Substitutions in a minibinder against redox-active disulfide protein 2

Target, bacterial redox-active disulfide protein 2: MEIKVLGIGCPNCQALEREVYNALAELGIAASVQKVKELEEITKHGVFVTPALVINGKVKAAGRVPSRAELKRIIQQEATG

Starting binder: SKFYKFLKYLSKKDRDRLVDKMEDFVENHPEIFEKYEEKFDKSFEILIKFMEEDGDYTDKEKEEIVDNLIMMMDLLVKKHQ

Computed backbone of the complex, before any changes:
């Protein structure tokens, strides 16, 4: 499972990254987590808003930090789907 | 036209700010806008989908999204100077 956190360095971008790691730890799931900060790389995913959560190439959240419970559902769905 | 649908989710103040910025961007940087037009449209489509499905974006989160969109347009201009 490949997770990307798209962010240009705002506090919400840092919060999303932290919440993703916490959700993975609670689920016991190993995943590759990459922070994407470069403007060109972010726009390649078709989004101009950050923070954004991308799992296996699909945008799962944009412009806000989902709750811990929502993140766990999103991650688990993509891990088992 | 996804832009105008997205505007319906914003406060009047945030809508006016984004419209003014987008009009200025299109008028003063048409070649840059043309290069990224489809990515802007996709980004608005993604945001509309999330706001329709969840419907729980706060006014603060919407304001931050508009702030981020404005900053992204400025960064695109800077990149192409």
């Amino acid at each position: 499972m490949e997770i990307k956190v798209l962010g240009i360095g705002c506090p919400n971008c840092q919060a999303l990254e932290r919440e993703v790691y916490n959700a993975l730890a609670e689920l016991g799931i190993a995943a590759s987590v990459q922070k994407v900060k470069e403007l060109e790389e972010i726009t390649k995913h078709g989004v101009f808003v950050t923070p954004a959560l991308v799992i296996n190439g699909k945008v799962k959240a944009a412009g806000r930090v989902p709750s811990r419970a929502e993140l766990k559902r999103i991650i688990q769905q993509e891990a088992t789907g | 036209s996804k832009f105008y649908k997205f505007l319906k989710y914003l406060s009047k103040k945030d809508r006016d700010r984004l419209v003014d910025k987008m009009e200025d961007f299109v008028e003063n940087h048409p070649e840059i806008f043309e290069k990224y037009e489809e990515k802007f449209d996709k980004s608005f489509e993604i945001l509309i989908k999330f706001m329709e499905e969840d419907g729980d974006y706060t006014d603060k989160e919407k304001e931050e999204i508009v702030d981020n969109l404005i900053m992204m347009m400025d960064l695109l201009v800077k990149k192409h100077q």

Every structure and effect described here was computed, and none was measured.

Round 1. The starting design, as the first template, received L to F at position 47 and D to A at position 54, both in helix 3. The pair was predicted to weaken binding. F47 reached beyond target V49 to A62 and G63, but A54 could not keep the salt bridge to target R64. Lost charge pairing or crowding by the ring may have been responsible. The template was kept.

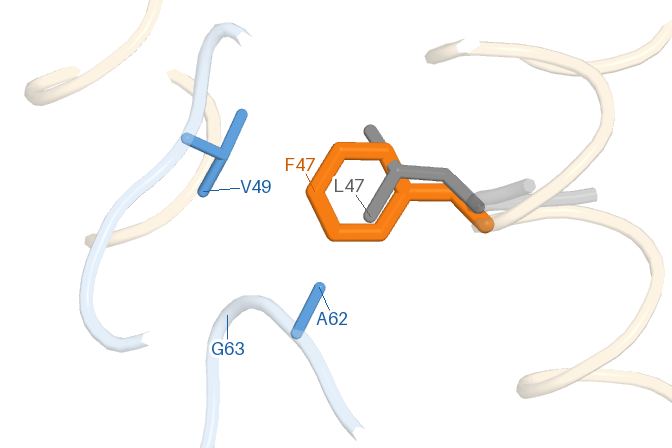
L to F at position 47 beside target V49, A62 and G63, with the old side chain gray, the new one orange and target residues blue. Dashes in these pictures mark polar contacts in a single prediction; the discussion ignores those that don't recur across predictions.

Round 2. With K to L at position 42 (helix 3) and E to D at position 64 (helix 4), predicted binding was about the same. L42 lay against target G46 as lysine had. The shorter D64 lost the hydrogen bond to target N12, which suggested that this bond mattered little. Neither substitution was retained.

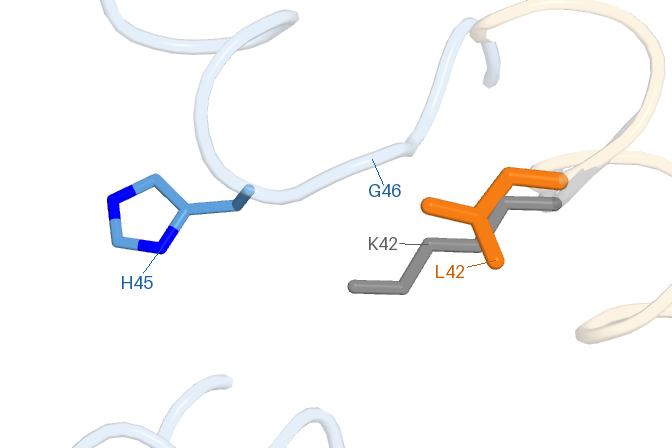
K to L at position 42, with target H45 and G46.

Round 3. Helix 3 took F to L at position 40, K to Q at position 42 and I to T at position 46. Together they were predicted to strengthen binding. L40 still met target F48 and Q42 still met target G46, while T46 only grazed target V59 and G46. These contacts did not explain the gain. The variant became the template.

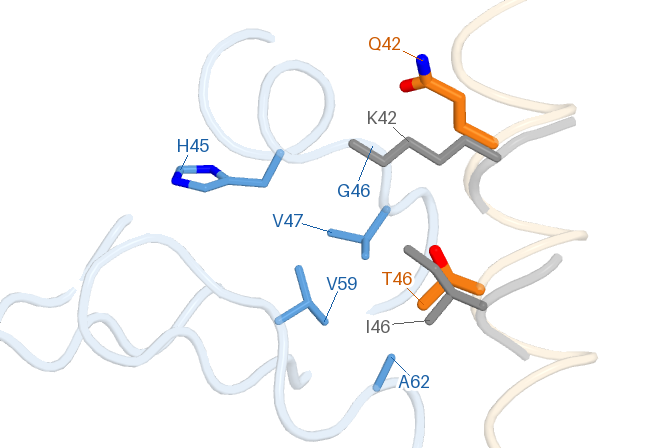
I to T at position 46 and K to Q at position 42, with target H45, G46, V47, V59 and A62.

Round 4. Three substitutions in helix 4, E to Q at position 64, I to G at position 65 and L to F at position 75, weakened predicted binding. Q64 and G65 hydrogen-bonded to the backbone of target V65 and G63, respectively, and F75 rested on target I8. However, binder S43 lost its backbone bond to target G46 and its contact with V47. Glycine may have loosened the helix and shifted the fit. The template stayed.

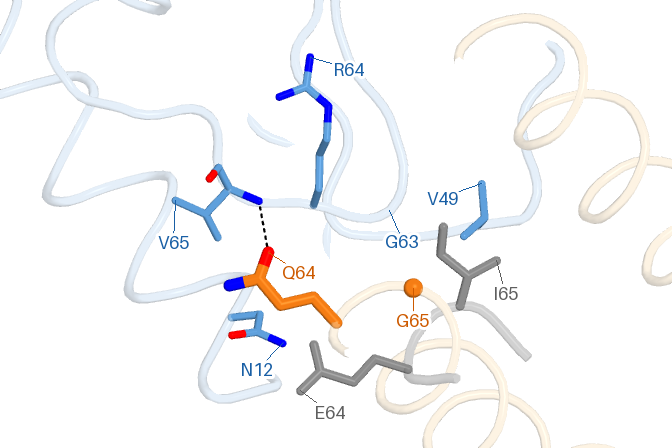
E to Q at position 64 and I to G at position 65, with target N12, V49, G63, R64 and V65.

Round 5. Changing F to R at position 50 and D to E at position 54 was predicted to weaken binding. The F50 ring had covered the target strand from V59 to A62, whereas R50 offered only a hydrogen bond to the K60 backbone. E54 gained a salt bridge to target R64 but, like D54, sat near the negative target E70. The new polar contacts apparently could not replace the ring, and both substitutions were dropped.

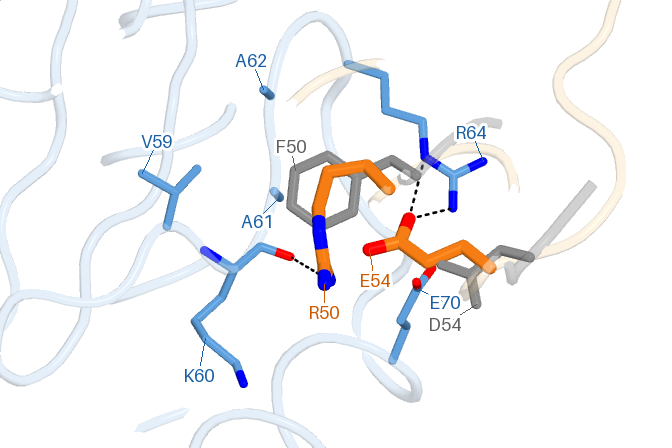
F to R at position 50 and D to E at position 54, with target V59 to A62, R64 and E70.

Round 6. The substitutions were Y to K at position 36 (helix 3), I to K at position 65 and L to P at position 75. They were predicted to weaken binding greatly. No reliable complex emerged, so new contacts could not be read. Y36 and I65 had rested on target F48 and G63, where lysine was a poor chemical match, and proline could have disrupted helix 4. The template was unchanged.

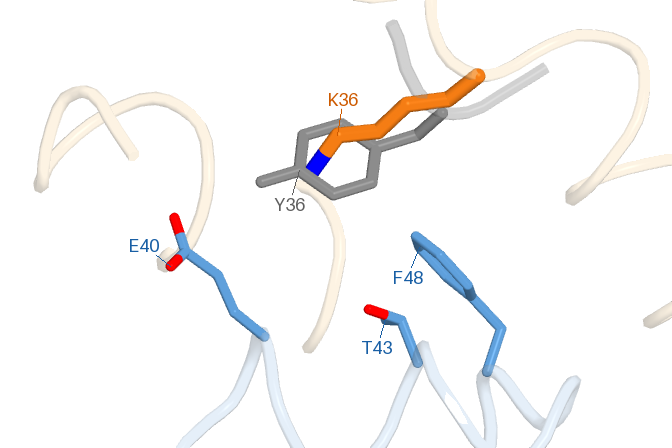
Y to K at position 36, with the variant overlaid on the template's pose near target E40, T43 and F48.

Round 7. Y to F at position 9 (helix 1) and K to R at position 39 (helix 3) strengthened predicted binding. Neither residue at position 9 had a lasting target contact. R39 kept the lysine's contacts with target K44 and F48, and added a salt bridge to E40 and a hydrogen bond to T43. Its broad guanidinium group was the likelier source of the gain, although it was not tested alone. Both entered the template.

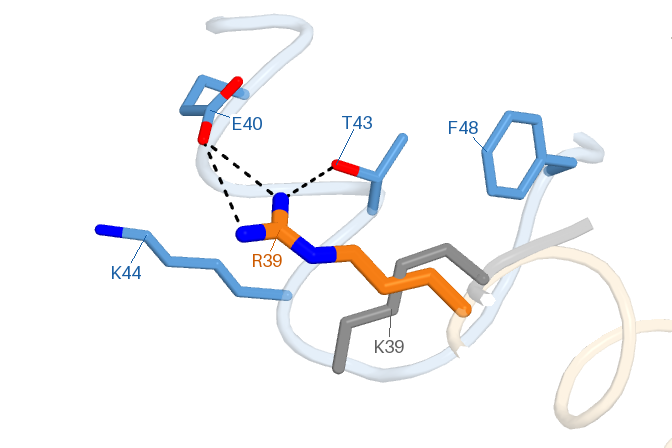
K to R at position 39, with target E40, T43, K44 and F48.

Round 8. Predicted binding weakened sharply with R to T at position 39 and F to V at position 50. T39 reached only target T43, and the salt bridge to E40 was gone. V50 scarcely met the strand that phenylalanine had covered. Both side chains seemed too short for their sites, and the template stood.

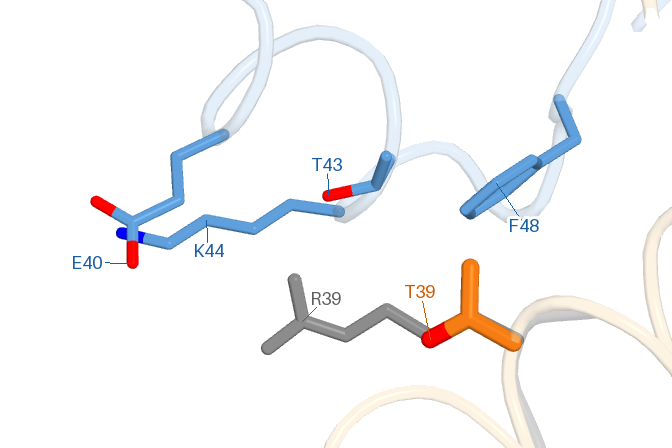
R to T at position 39, with target E40, T43, K44 and F48.

Round 9. L to F at position 40 and T to I at position 46 restored two starting residues, alongside M to Y at position 72 in helix 4. Predicted binding hardly changed. F40 and I46 kept the contacts with target F48 and V59. Y72 stayed against target L39 and F48, left I8 and hydrogen-bonded to T50, while binder S43 lost its bond to the target F48 backbone. Gains and losses may have cancelled. None was carried forward.

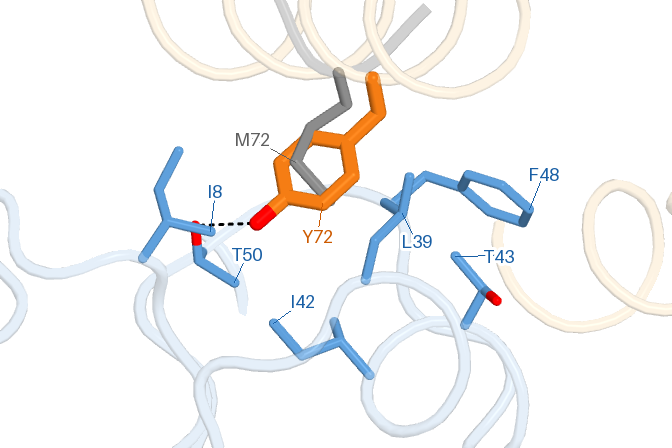
M to Y at position 72, with target I8, L39, I42, T43, F48 and T50.

Round 10. Combining R to D at position 39, Y to F at position 57 (the loop after helix 3) and L to V at position 69 (helix 4) was predicted to weaken binding. D39 touched only target F48 and put a negative charge where arginine had paired with target E40. Without a hydroxyl, F57 lost the bond to the target A62 backbone, and V69 no longer reached target F48. Any of these losses could have contributed. The template remained.

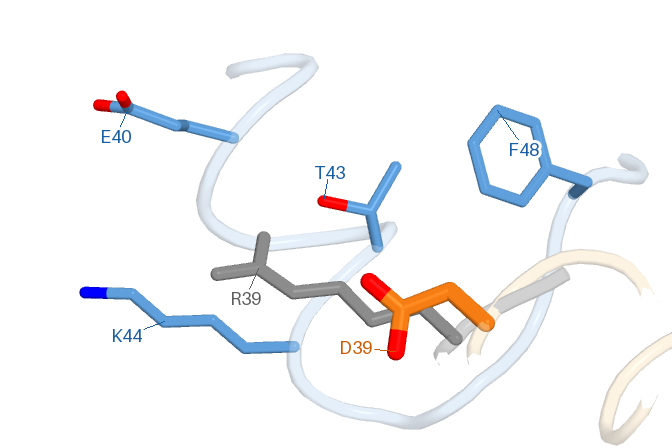
R to D at position 39, with target E40, T43, K44 and F48.

Round 11. In helix 4, N to S at position 68 and K to E at position 79 were predicted to strengthen binding. S68 kept the contact with target V49 and the bond to the T50 backbone, but not the bond to its side chain. E79 gave up a salt bridge to target E40 and lay against L39, while binder R39 added a bond to the E40 backbone. Serine may have fitted more easily, but the contacts gave no clear explanation. This became the template.

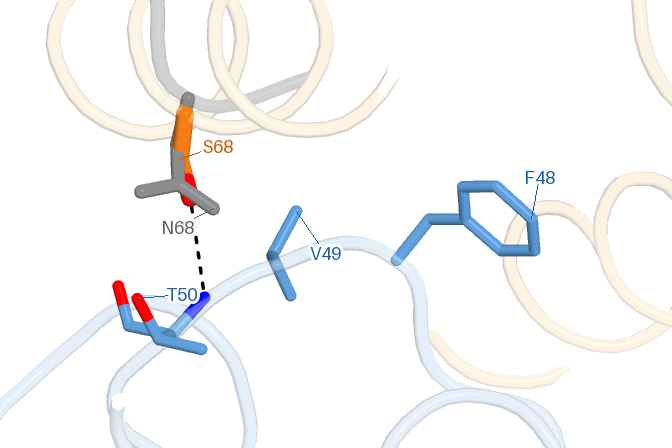
N to S at position 68, with target F48, V49 and T50.

Round 12. F to L at position 50 with Y to H at position 57 left predicted binding essentially level. L50 covered less of the target strand but still met K60 and A61. H57 hydrogen-bonded to target R64 instead of the A62 backbone. Leucine appeared to preserve enough nonpolar cover, at least in this pairing. The template was retained.

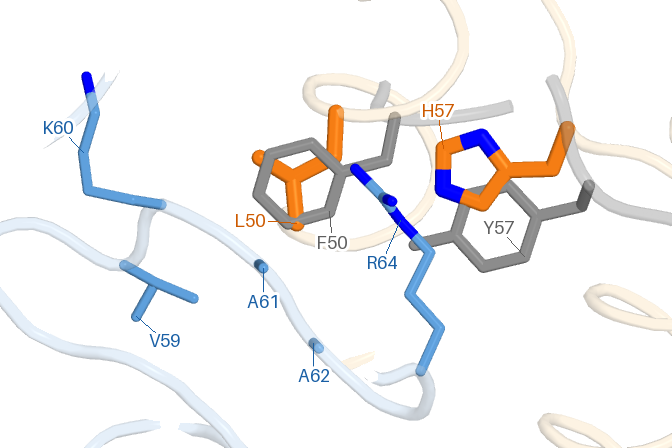
F to L at position 50 and Y to H at position 57, with target V59 to A62 and R64.

Round 13. R to D at position 39, now with S to Q at position 68, was predicted to weaken binding severely. D39 again lost the bonds to target E40 and T43, keeping only F48. Q68 bonded to the side chain of target T50 rather than its backbone. The drop was larger than in round 10, so the bulkier residue at 68 may have added to the cost. Both were discarded.

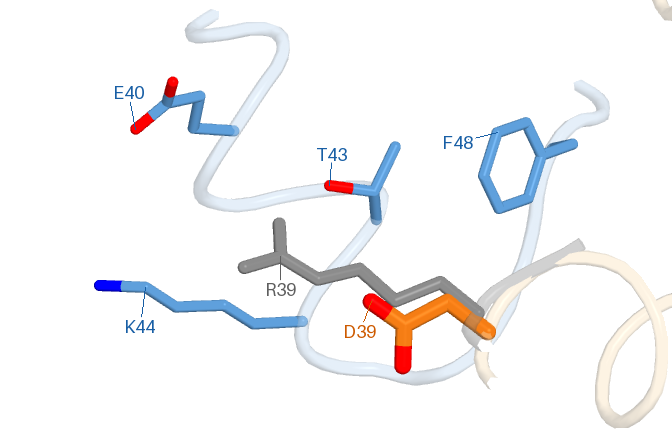
R to D at position 39, with target E40, T43, K44 and F48.

Round 14. Weaker binding was predicted for R to Q at position 39 with Y to F at position 57. Q39 lay against target T43 and F48 but made none of arginine's polar bonds, suggesting that a fairly long neutral side chain was not enough. F57 still met target R64 and again lacked the bond to A62. The template held.

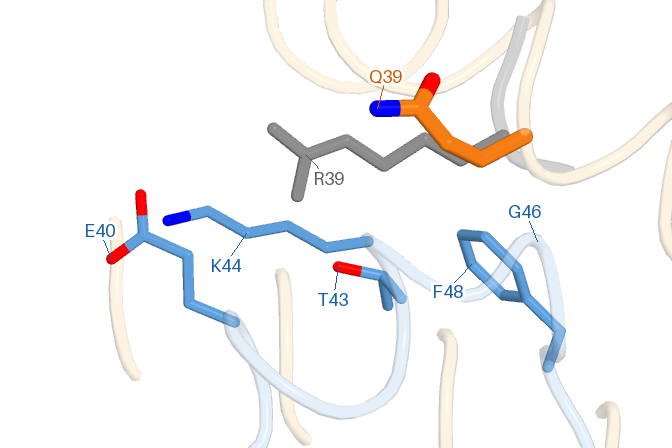
R to Q at position 39, with target E40, T43, K44, G46 and F48.

Round 15. R to H at position 39, L to W at position 47 and L to A at position 69 greatly weakened predicted binding. The variant had no dependable placement on the target. Both leucines had flanked target V49, so tryptophan may have crowded that site while alanine left a gap. Histidine probably lacked the reach and charge to pair with target E40. None was adopted.

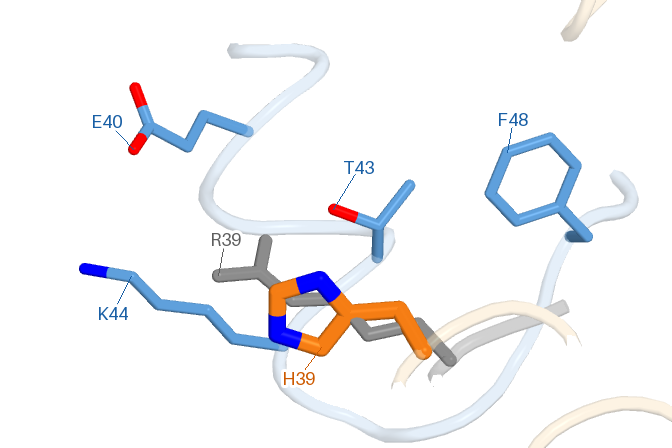
R to H at position 39, with target E40, T43, K44 and F48.

Round 16. The set of Y to F at position 36, R to E at position 39 and L to V at position 76 (helix 4) was predicted to weaken binding. F36 and E39 both lay against target T43 and F48, but neither bonded to E40 as their predecessors had. V76 still met target L39 and F48. The charge reversal near E40 was a plausible cause, and the template was kept.

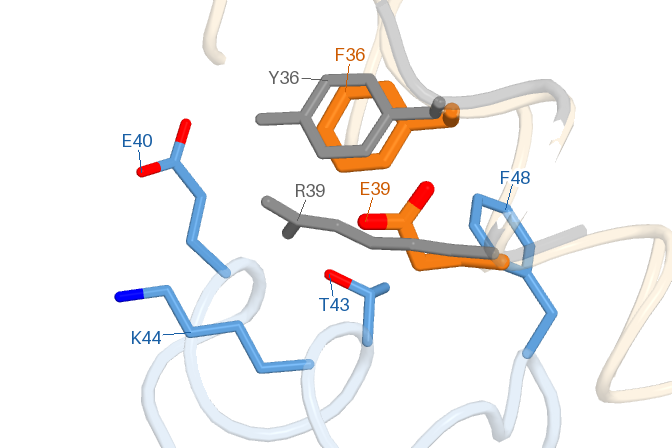
R to E at position 39 and Y to F at position 36, with target E40, T43, K44 and F48.

Round 17. S to Q at position 43 (helix 3) and S to D at position 68 weakened predicted binding. Q43 kept serine's contacts and added a bond to the target V49 backbone, but D68 lost the bond to target T50. Binder L47 also lost touch with target V49, and binder F50 with A62. Extra bulk, or a charge beside nonpolar V49, may have disturbed the fit. Neither was kept.

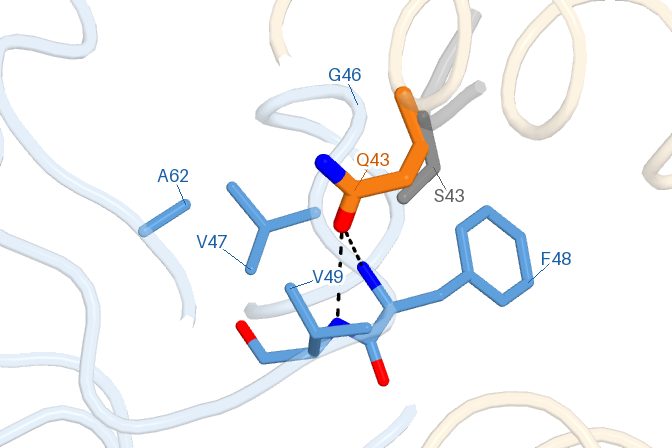
S to Q at position 43, with target G46 to V49 and A62.

The round 11 template was the best design overall, with a confidently modelled interface and much stronger predicted binding than the start. It carried F9, R39, L40, Q42, T46, S68 and E79.

Final binder: SKFYKFLKFLSKKDRDRLVDKMEDFVENHPEIFEKYEERLDQSFETLIKFMEEDGDYTDKEKEEIVDSLIMMMDLLVKEHQ

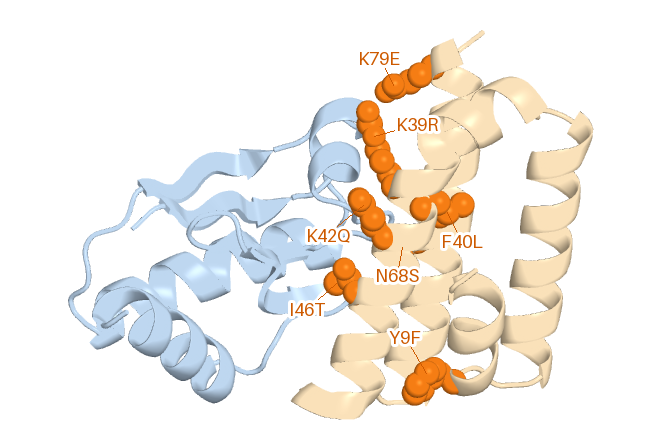
The final complex, with the target pale blue, the binder pale orange and side chains that differ from the start as orange spheres.

The predictions favored helices 3 and 4 enclosing the target's F48 and V49 loop with nonpolar side chains: binder L40, L47, L69, M72 and L76, joined by Y36. At binder position 39 they favored arginine, which could lie along target F48 while bonding to E40 and T43. Every variant that replaced it fared worse, though each also carried other substitutions.

The target strand from V59 to A62 suited a large hydrophobic residue at binder position 50, either phenylalanine or, alongside H57, leucine. A ring able to hydrogen-bond was preferred at 57, and small serines at 43 and 68, where they bonded to the target backbone. Binder positions 42 and 64 seemed more tolerant.

The combinations to avoid, as predicted, included acidic or short residues at 39, arginine or valine at 50, larger rings at 47, smaller residues at 69, lysine at 36 or 65, and glycine or proline in helix 4. Added hydrogen bonds or salt bridges did not reliably make up for lost nonpolar fit.